The surface covered by the binder was a largely helical face of a DUF3861 family protein from Gammaproteobacteria, together with neighbouring loop and strand residues. On this face, methionines and other nonpolar side chains lay among lysines and arginines. The binder was an 82-residue minibinder that met the target mainly through its second and third helices. All structures and outcomes described here were computed, so each verdict reflects a prediction and not a binding measurement.

Target sequence: MIPKIRKDKCYRVTIEEITPEQEVAQTLAFEFQDREDVFNIVNNLKQKSGLEPEVATRVGVALRLLGPVMMANRKHELFADFMPHFKTFMQNLKSKVKGK

Starting binder sequence: SSAEEQARIDLINFLRAFERFERVLERYVERVRAGEKPSSAELDQAFEDAFAAFDALSDEHARRYAQFFHGALERYVLAPSN

Here is the predicted structure of the unmutated complex.
Amino acid sequence: MIPKIRKDKCYRVTIEEITPEQEVAQTLAFEFQDREDVFNIVNNLKQKSGLEPEVATRVGVALRLLGPVMMANRKHELFADFMPHFKTFMQNLKSKVKGK
Amino acid sequence: SSAEEQARIDLINFLRAFERFERVLERYVERVRAGEKPSSAELDQAFEDAFAAFDALSDEHARRYAQFFHGALERYVLAPSN
Repeated sequence: MIPKIRKDKCYRVTIEEITPEQEVAQTLAFEFQDREDVFNIVNNLKQKSGLEPEVATRVGVALRLLGPVMMANRKHELFADFMPHFKTFMQNLKSKVKGK
Repeated sequence: SSAEEQARIDLINFLRAFERFERVLERYVERVRAGEKPSSAELDQAFEDAFAAFDALSDEHARRYAQFFHGALERYVLAPSN
């Protein structure tokens, strides 16, 4: 069965460098489309990963941003040698996600 | 061409493996939520088969299906367990 294509969600990521005086020093912004719910993935990792909540948030966001990109470009010289390790990472994450 | 024929065969193989992976995953989750303690062996094998089939895709097809497959991988990782 071919997966049914559903409407993409559109996300905007903004990163601001904040000075000690609480002023914005630099801004990086970009948009991306994703069929998955980033907030749901992050919440699941916070509940199930055993990682501290802030760490789980960083991992969840990073996985959403990098995972599909690596898989789509799996033969690119940056990613090809990493793909078996990415598979292993996903398997390890599953083994650590106990209903804890 | 021969390359195009092989790419089409690899796509068919992936779509079958992906469909099986999703079906096996759904059934496994249903059993766990019903209080059963199913073995994950069939699910883990379906994961292996789907991943290998994805890896064999042409670049064009891998780009087309990467986000769908990655979503299924995340559901596999986050599935409840007993």

Each design was made from the template, meaning the best binder up to that point, and was compared with it. The starting sequence was the first template.

Glu19→Asn, in helix 1 of the binder, was predicted to be tolerated, and the template was kept. The glutamate had only grazed target Met1, and the asparagine made no lasting contact, so there was probably little to lose by removing the charge.

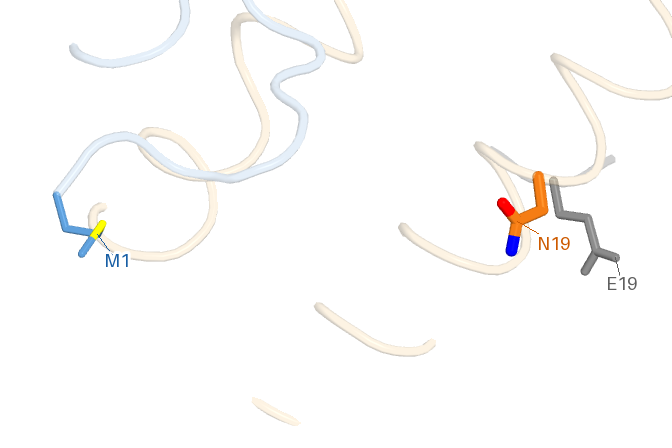
Binder Glu19→Asn is shown with the old side chain in gray, the new one in orange and target Met1 in blue. Here and below, any dashes link polar atoms that lie close in one sampled model; the text counts only contacts that most of the models share.

Ala62→Gln, in helix 3, ranked lower and was not adopted. The alanine had rested against target Arg74, which also bonded with binder Asp55, Leu57 and Asp59. The altered binder could not be placed reliably on the target, so its contacts were unknown. A longer side chain may have crowded a site that accommodated a methyl group.

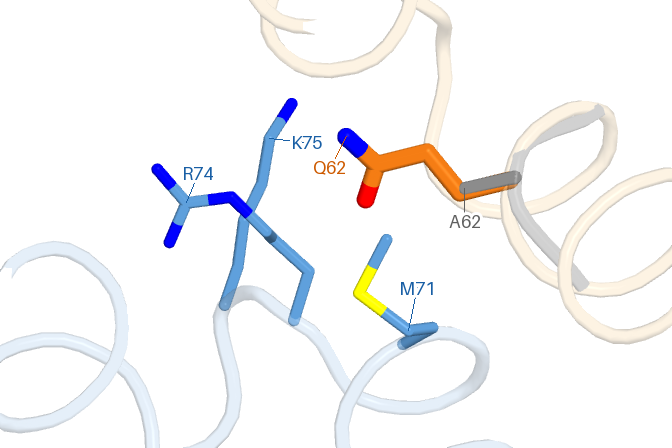
Binder Ala62→Gln is shown with target Met71, Arg74 and Lys75.

With Phe51→His, in helix 2, predicted affinity was essentially unchanged, and phenylalanine stayed in the template. Both rings lay against target Lys87, suggesting that a smaller, more polar ring could serve the same role. Elsewhere, binder Leu15 replaced Phe68 against target Pro3, and binder Leu73 shifted from target Met71 to Met90.

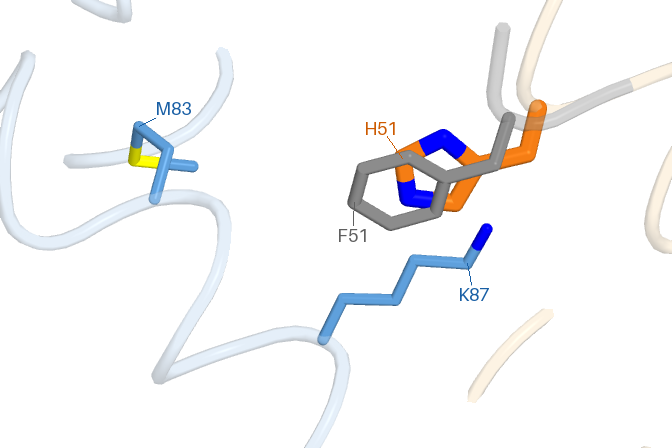
Binder Phe51→His appears beside target Met83 and Lys87.

Glu48→Tyr, also in helix 2, was predicted to be damaging and was set aside. The glutamate had formed a salt bridge with target Lys87 and a hydrogen bond with target Gln91. No dependable model of the new complex emerged. Tyrosine lacks the charge needed for the salt bridge, although its bulk could also have been responsible.

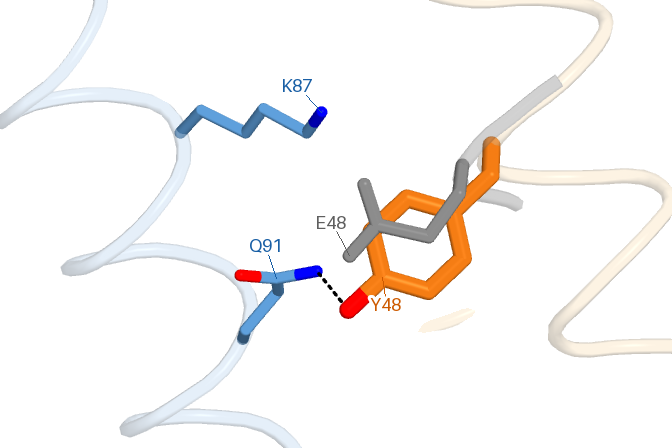
Binder Glu48→Tyr is drawn with target Lys87 and Gln91.

The design carrying Glu19→Asp ranked level with the template and did not replace it. Aspartate kept the negative charge on a shorter side chain, and the faint contact with target Met1 gave way to no consistent contact at all, apparently without cost.

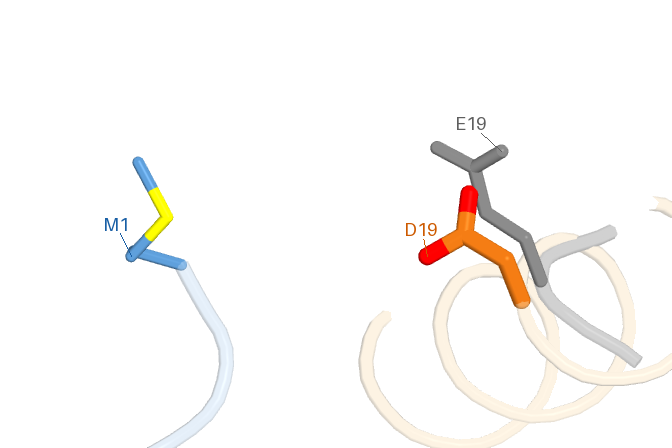
Binder Glu19→Asp is shown with target Met1.

His70→Phe, in helix 3, was predicted to be neutral and was not carried forward. The histidine had sat against target Leu63, Gly67, Pro68, Met71 and Phe86 while hydrogen bonding to target Arg64. Phenylalanine kept that packing and extended it to target Arg64 and Met90, but could not make the hydrogen bond. Target Met71 also gained binder Phe51 as a neighbour and lost Leu73, while binder Phe68 left target Pro3. Added nonpolar contact may have offset the lost polar one.

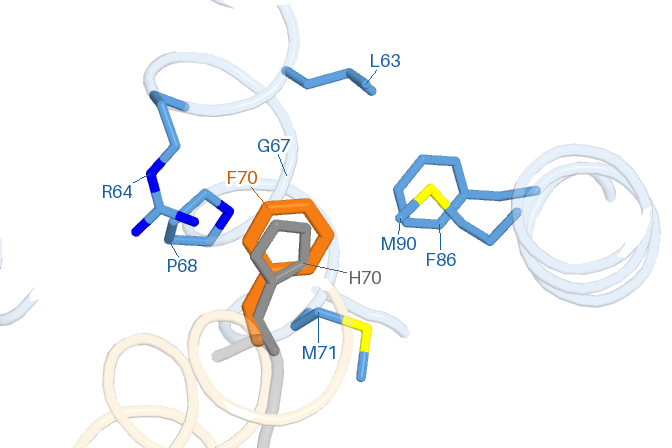
Binder His70→Phe appears among target Leu63, Arg64, Gly67, Pro68, Met71, Phe86 and Met90.

Glu19→Lys left predicted affinity about where it had been, and the template stood. The lysine did not retain the glancing contact with target Met1 or find another steady partner. Since neutral, acidic and basic replacements behaved alike, this helix 1 position seemed to lie outside the working interface.

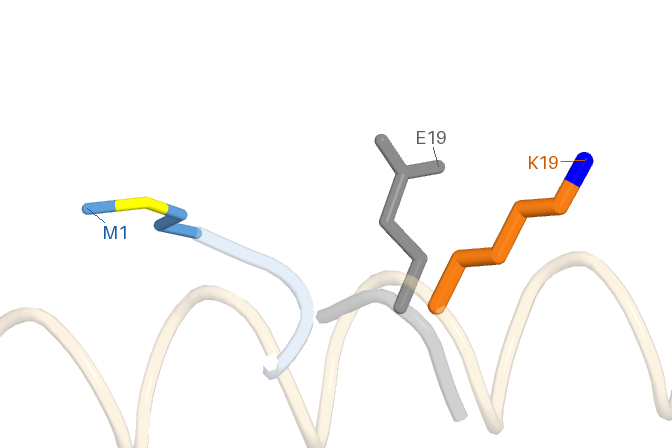
Binder Glu19→Lys is drawn with target Met1.

Phe68→Leu, in helix 3, was predicted to be tolerated but was not retained. Phenylalanine had touched Pro3 and Arg35 in the target's loops, whereas leucine reached only Arg35. The aromatic ring and its contact with the proline therefore appeared dispensable.

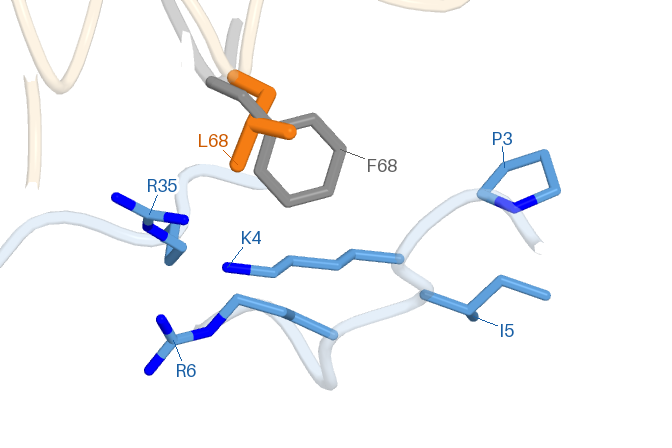
Binder Phe68→Leu is shown with target Pro3, Lys4, Ile5, Arg6 and Arg35.

A design combining Leu15→Met in helix 1, Asp44→Gly in helix 2 and Tyr76→Gln in helix 3 ranked lower and was dropped. In the template, Leu15 had leaned on target Ile2, Asp44 had brushed target Lys94, and Tyr76 had met that lysine through both packing and a backbone hydrogen bond. The new binding arrangement was too uncertain to interpret. Glycine may have loosened its helix, or the tyrosine ring may have been missed, but no single change could be blamed.

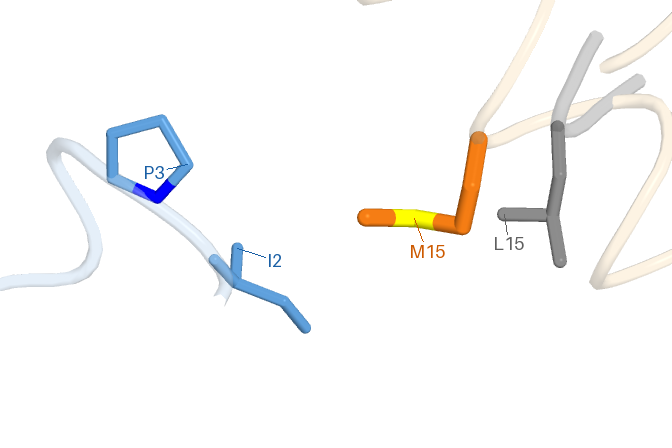
Binder Leu15→Met appears with target Ile2 and Pro3.

Predicted affinity decreased when Glu19→Tyr, Phe54→Glu and Arg63→Leu were made together, and none was kept. Binder Glu19 had scarcely reached target Met1, but Phe54 in helix 2 had covered target Met71 and Arg74, and Arg63 in helix 3 had lain against target Ala72. The variant had no trustworthy placement on the target. Introducing a charge beside the methionine was one plausible cost, though this design did not isolate it.

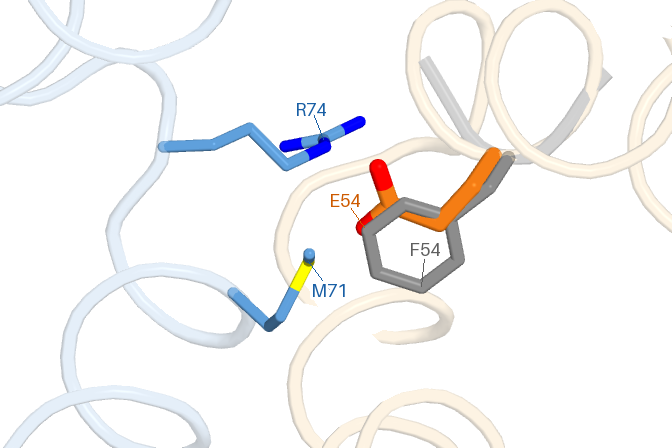
Binder Phe54→Glu, one of three changes in this design, is drawn with target Met71 and Arg74.

Phe51→Tyr was predicted to be advantageous, and this design became the template. Tyrosine lay against target Lys87 as phenylalanine had, while binder Phe68 lost its contact with target Pro3. An aromatic ring suits the long hydrocarbon stem of a lysine, but the added hydroxyl showed no hydrogen bond to the target, and the contacts did not explain the gain.

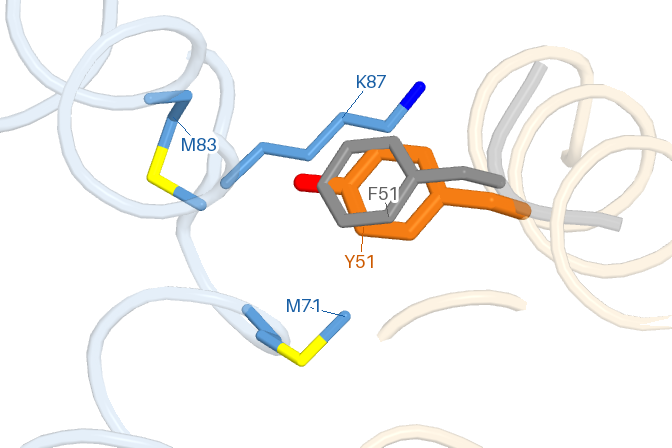
Binder Phe51→Tyr is shown with target Met71, Met83 and Lys87.

With Phe68→Asp, the modelled interface improved, and the change joined Tyr51 in the template. The phenylalanine had been touching target Ile5 and Arg35. Aspartate stayed against Arg35 and added a salt bridge to it, an interaction unavailable to phenylalanine or leucine and a possible source of the benefit. Near the binder's end, Ser81 left target Lys98 and hydrogen bonded to the backbone of target Gly99 instead.

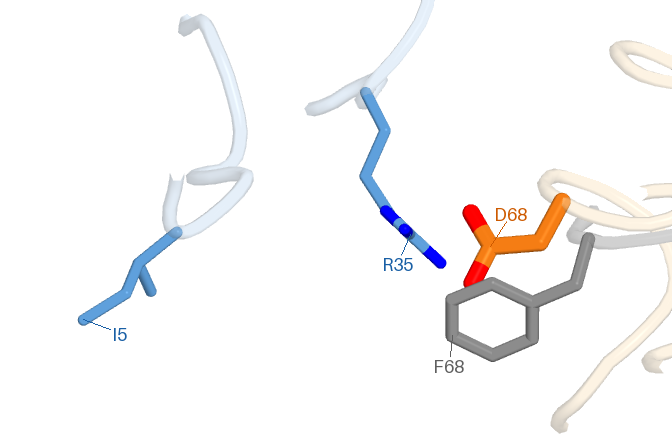
Binder Phe68→Asp appears beside target Ile5 and Arg35.

Glu48→Leu, His70→Asn and Arg75→Leu together ranked lower, leaving the template as it was. Binder Leu48 had no stable partner, giving up the glutamate's bonds to target Lys87 and Gln91. Binder Asn70 kept the histidine's contacts with target Gly67, Pro68 and Met71 and hydrogen bonded to Arg64, but no longer reached Phe86. In helix 3, Leu75 lay against target Glu36 and Ile41, whereas the arginine had formed a salt bridge with Glu36 while close to the like charge of target Arg6.

Binder Phe47 and Phe54 also lost packing, although binder Glu22 and Ser81 gained contacts. The two forfeited salt bridges may have outweighed the gains, but the three changes could not be judged separately.

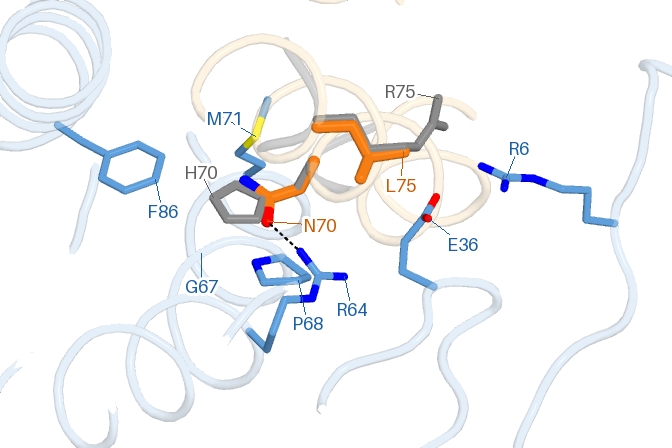
Binder His70→Asn and Arg75→Leu are drawn with target Arg6, Glu36, Arg64, Gly67, Pro68, Met71 and Phe86.

Leu73→Gln, in helix 3, increased predicted affinity and was carried forward. Leucine had contacted target Met71, whereas glutamine lay against target Met90. Binder Glu22 gained a salt bridge with target Arg35, while binder Phe47 withdrew from target Lys87 and Gln91, and binder Glu48 lost its hydrogen bond to Gln91. The unbranched glutamine may have fitted more easily beside the methionines, but these mixed shifts offered no clear explanation.

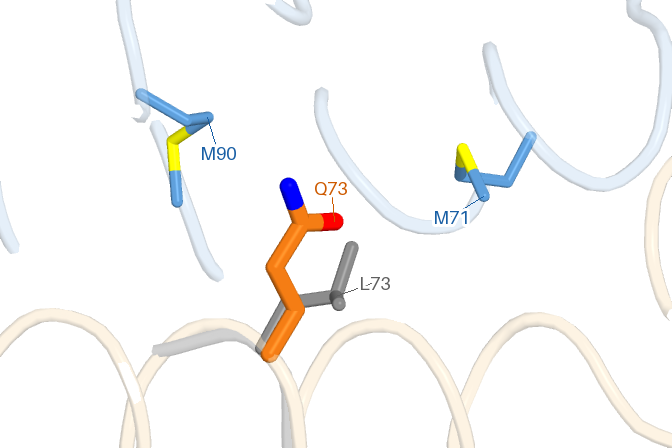
Binder Leu73→Gln is shown with target Met71 and Met90.

When Phe54→Glu was made alone, the modelled interface deteriorated sharply, and the template kept its phenylalanine. The ring had lain across target Met71 and Arg74. Glutamate still touched the methionine and formed both a salt bridge and a backbone hydrogen bond with the arginine, but binder Asp55 lost its own salt bridge to that residue. The links from binder Glu22 to target Arg35 and from binder Gln67 to target Asp34 also disappeared, although binder His70 gained a hydrogen bond to target Arg64. The new acid probably competed for an arginine that was already paired, while providing poorer nonpolar cover for the methionine.

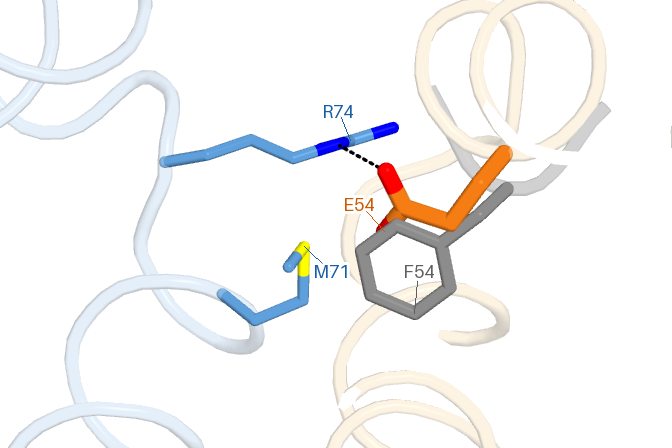
Binder Phe54→Glu appears with target Met71 and Arg74.

Asp68→Arg, His70→Gln and Glu74→Thr, all in helix 3, together ranked higher and entered the template. Binder Arg68 remained against target Arg35, exchanging a salt bridge for a like-charge pairing, but was free of the aspartate's close approach to target Asp8. Binder Gln70 preserved the histidine's packing against target Gly67, Pro68, Met71 and Phe86 and added a hydrogen bond to Arg64. Binder Thr74 replaced the glutamate's packing and salt bridge at target Arg64 with a hydrogen bond, and also touched target Ile41.

Elsewhere, binder Arg75 settled against target Arg6 and away from the like charge of target Arg35, while binder Glu22 and Gln67 lost bonds to target Arg35 and Arg64, respectively. Better packing and hydrogen bonding may have compensated for the lost salt bridges, but the credit belonged to the combination.

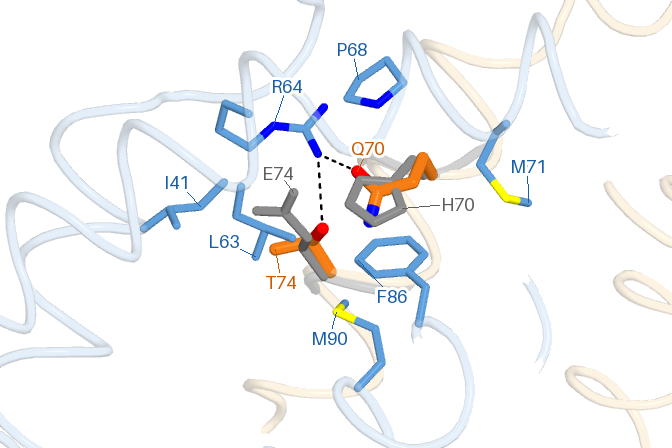
Binder His70→Gln and Glu74→Thr are shown among target Ile41, Leu63, Arg64, Pro68, Met71, Phe86 and Met90.

Tyr51→Glu was predicted to be damaging, and tyrosine was retained. Ring packing against target Lys87 gave way to a salt bridge, but binder Glu48 lost its bridge to the same lysine. At target Arg74, binder Phe54 traded packing for a backbone hydrogen bond and binder Asp55 lost one. New contacts from binder Asp59 to target Lys75 and from binder Leu78 to target Asn44 did not make up the difference. The change seemed to relocate an existing charge pair at the expense of a useful ring.

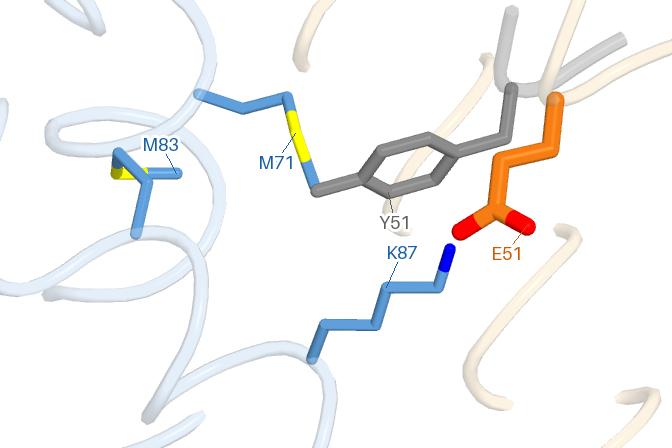
Binder Tyr51→Glu is drawn with target Met71, Met83 and Lys87.

The best design overall differed from the start by Phe51→Tyr, Phe68→Arg (by way of aspartate), His70→Gln, Leu73→Gln and Glu74→Thr. It ranked far higher than the starting binder, and its interface was predicted with confidence.

Final binder sequence: SSAEEQARIDLINFLRAFERFERVLERYVERVRAGEKPSSAELDQAFEDAYAAFDALSDEHARRYAQRFQGAQTRYVLAPSN

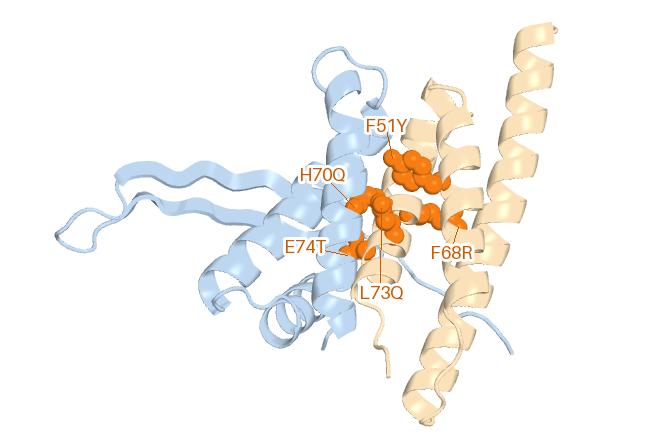
The whole final complex is shown with the target in pale blue, the binder in pale orange and the side chains that differ from the start as orange spheres.

Taken together, the predictions favored a binder that covered target Met71 with nonpolar side chains, here Phe54, Ala66 and Phe69. Binder Tyr76, Val77 and Leu78 extended the packing toward target Lys94, Met90 and Ile41, though none was varied alone. At target Lys87, the preferred arrangement was an acid at binder position 48 and a ring at 51, with tyrosine the best tested. Target Arg74 was best served by binder Phe54, the acids Asp55 and Asp59, and a small residue at 62.

Along binder helix 3, the predictions favored glutamine at 73 and, as a set, Arg68, Gln70 and Thr74, the latter two combining packing with hydrogen bonds to target Arg64. Position 68 needed no ring and carried either charge in improved designs, while position 19 was indifferent to the single changes tried. The models disfavored glutamine in place of the small Ala62, loss of the acid at 48, and glutamate in place of the rings at 51 and especially 54, where a new salt bridge came at the cost of both aromatic packing and a neighbour's existing bridge.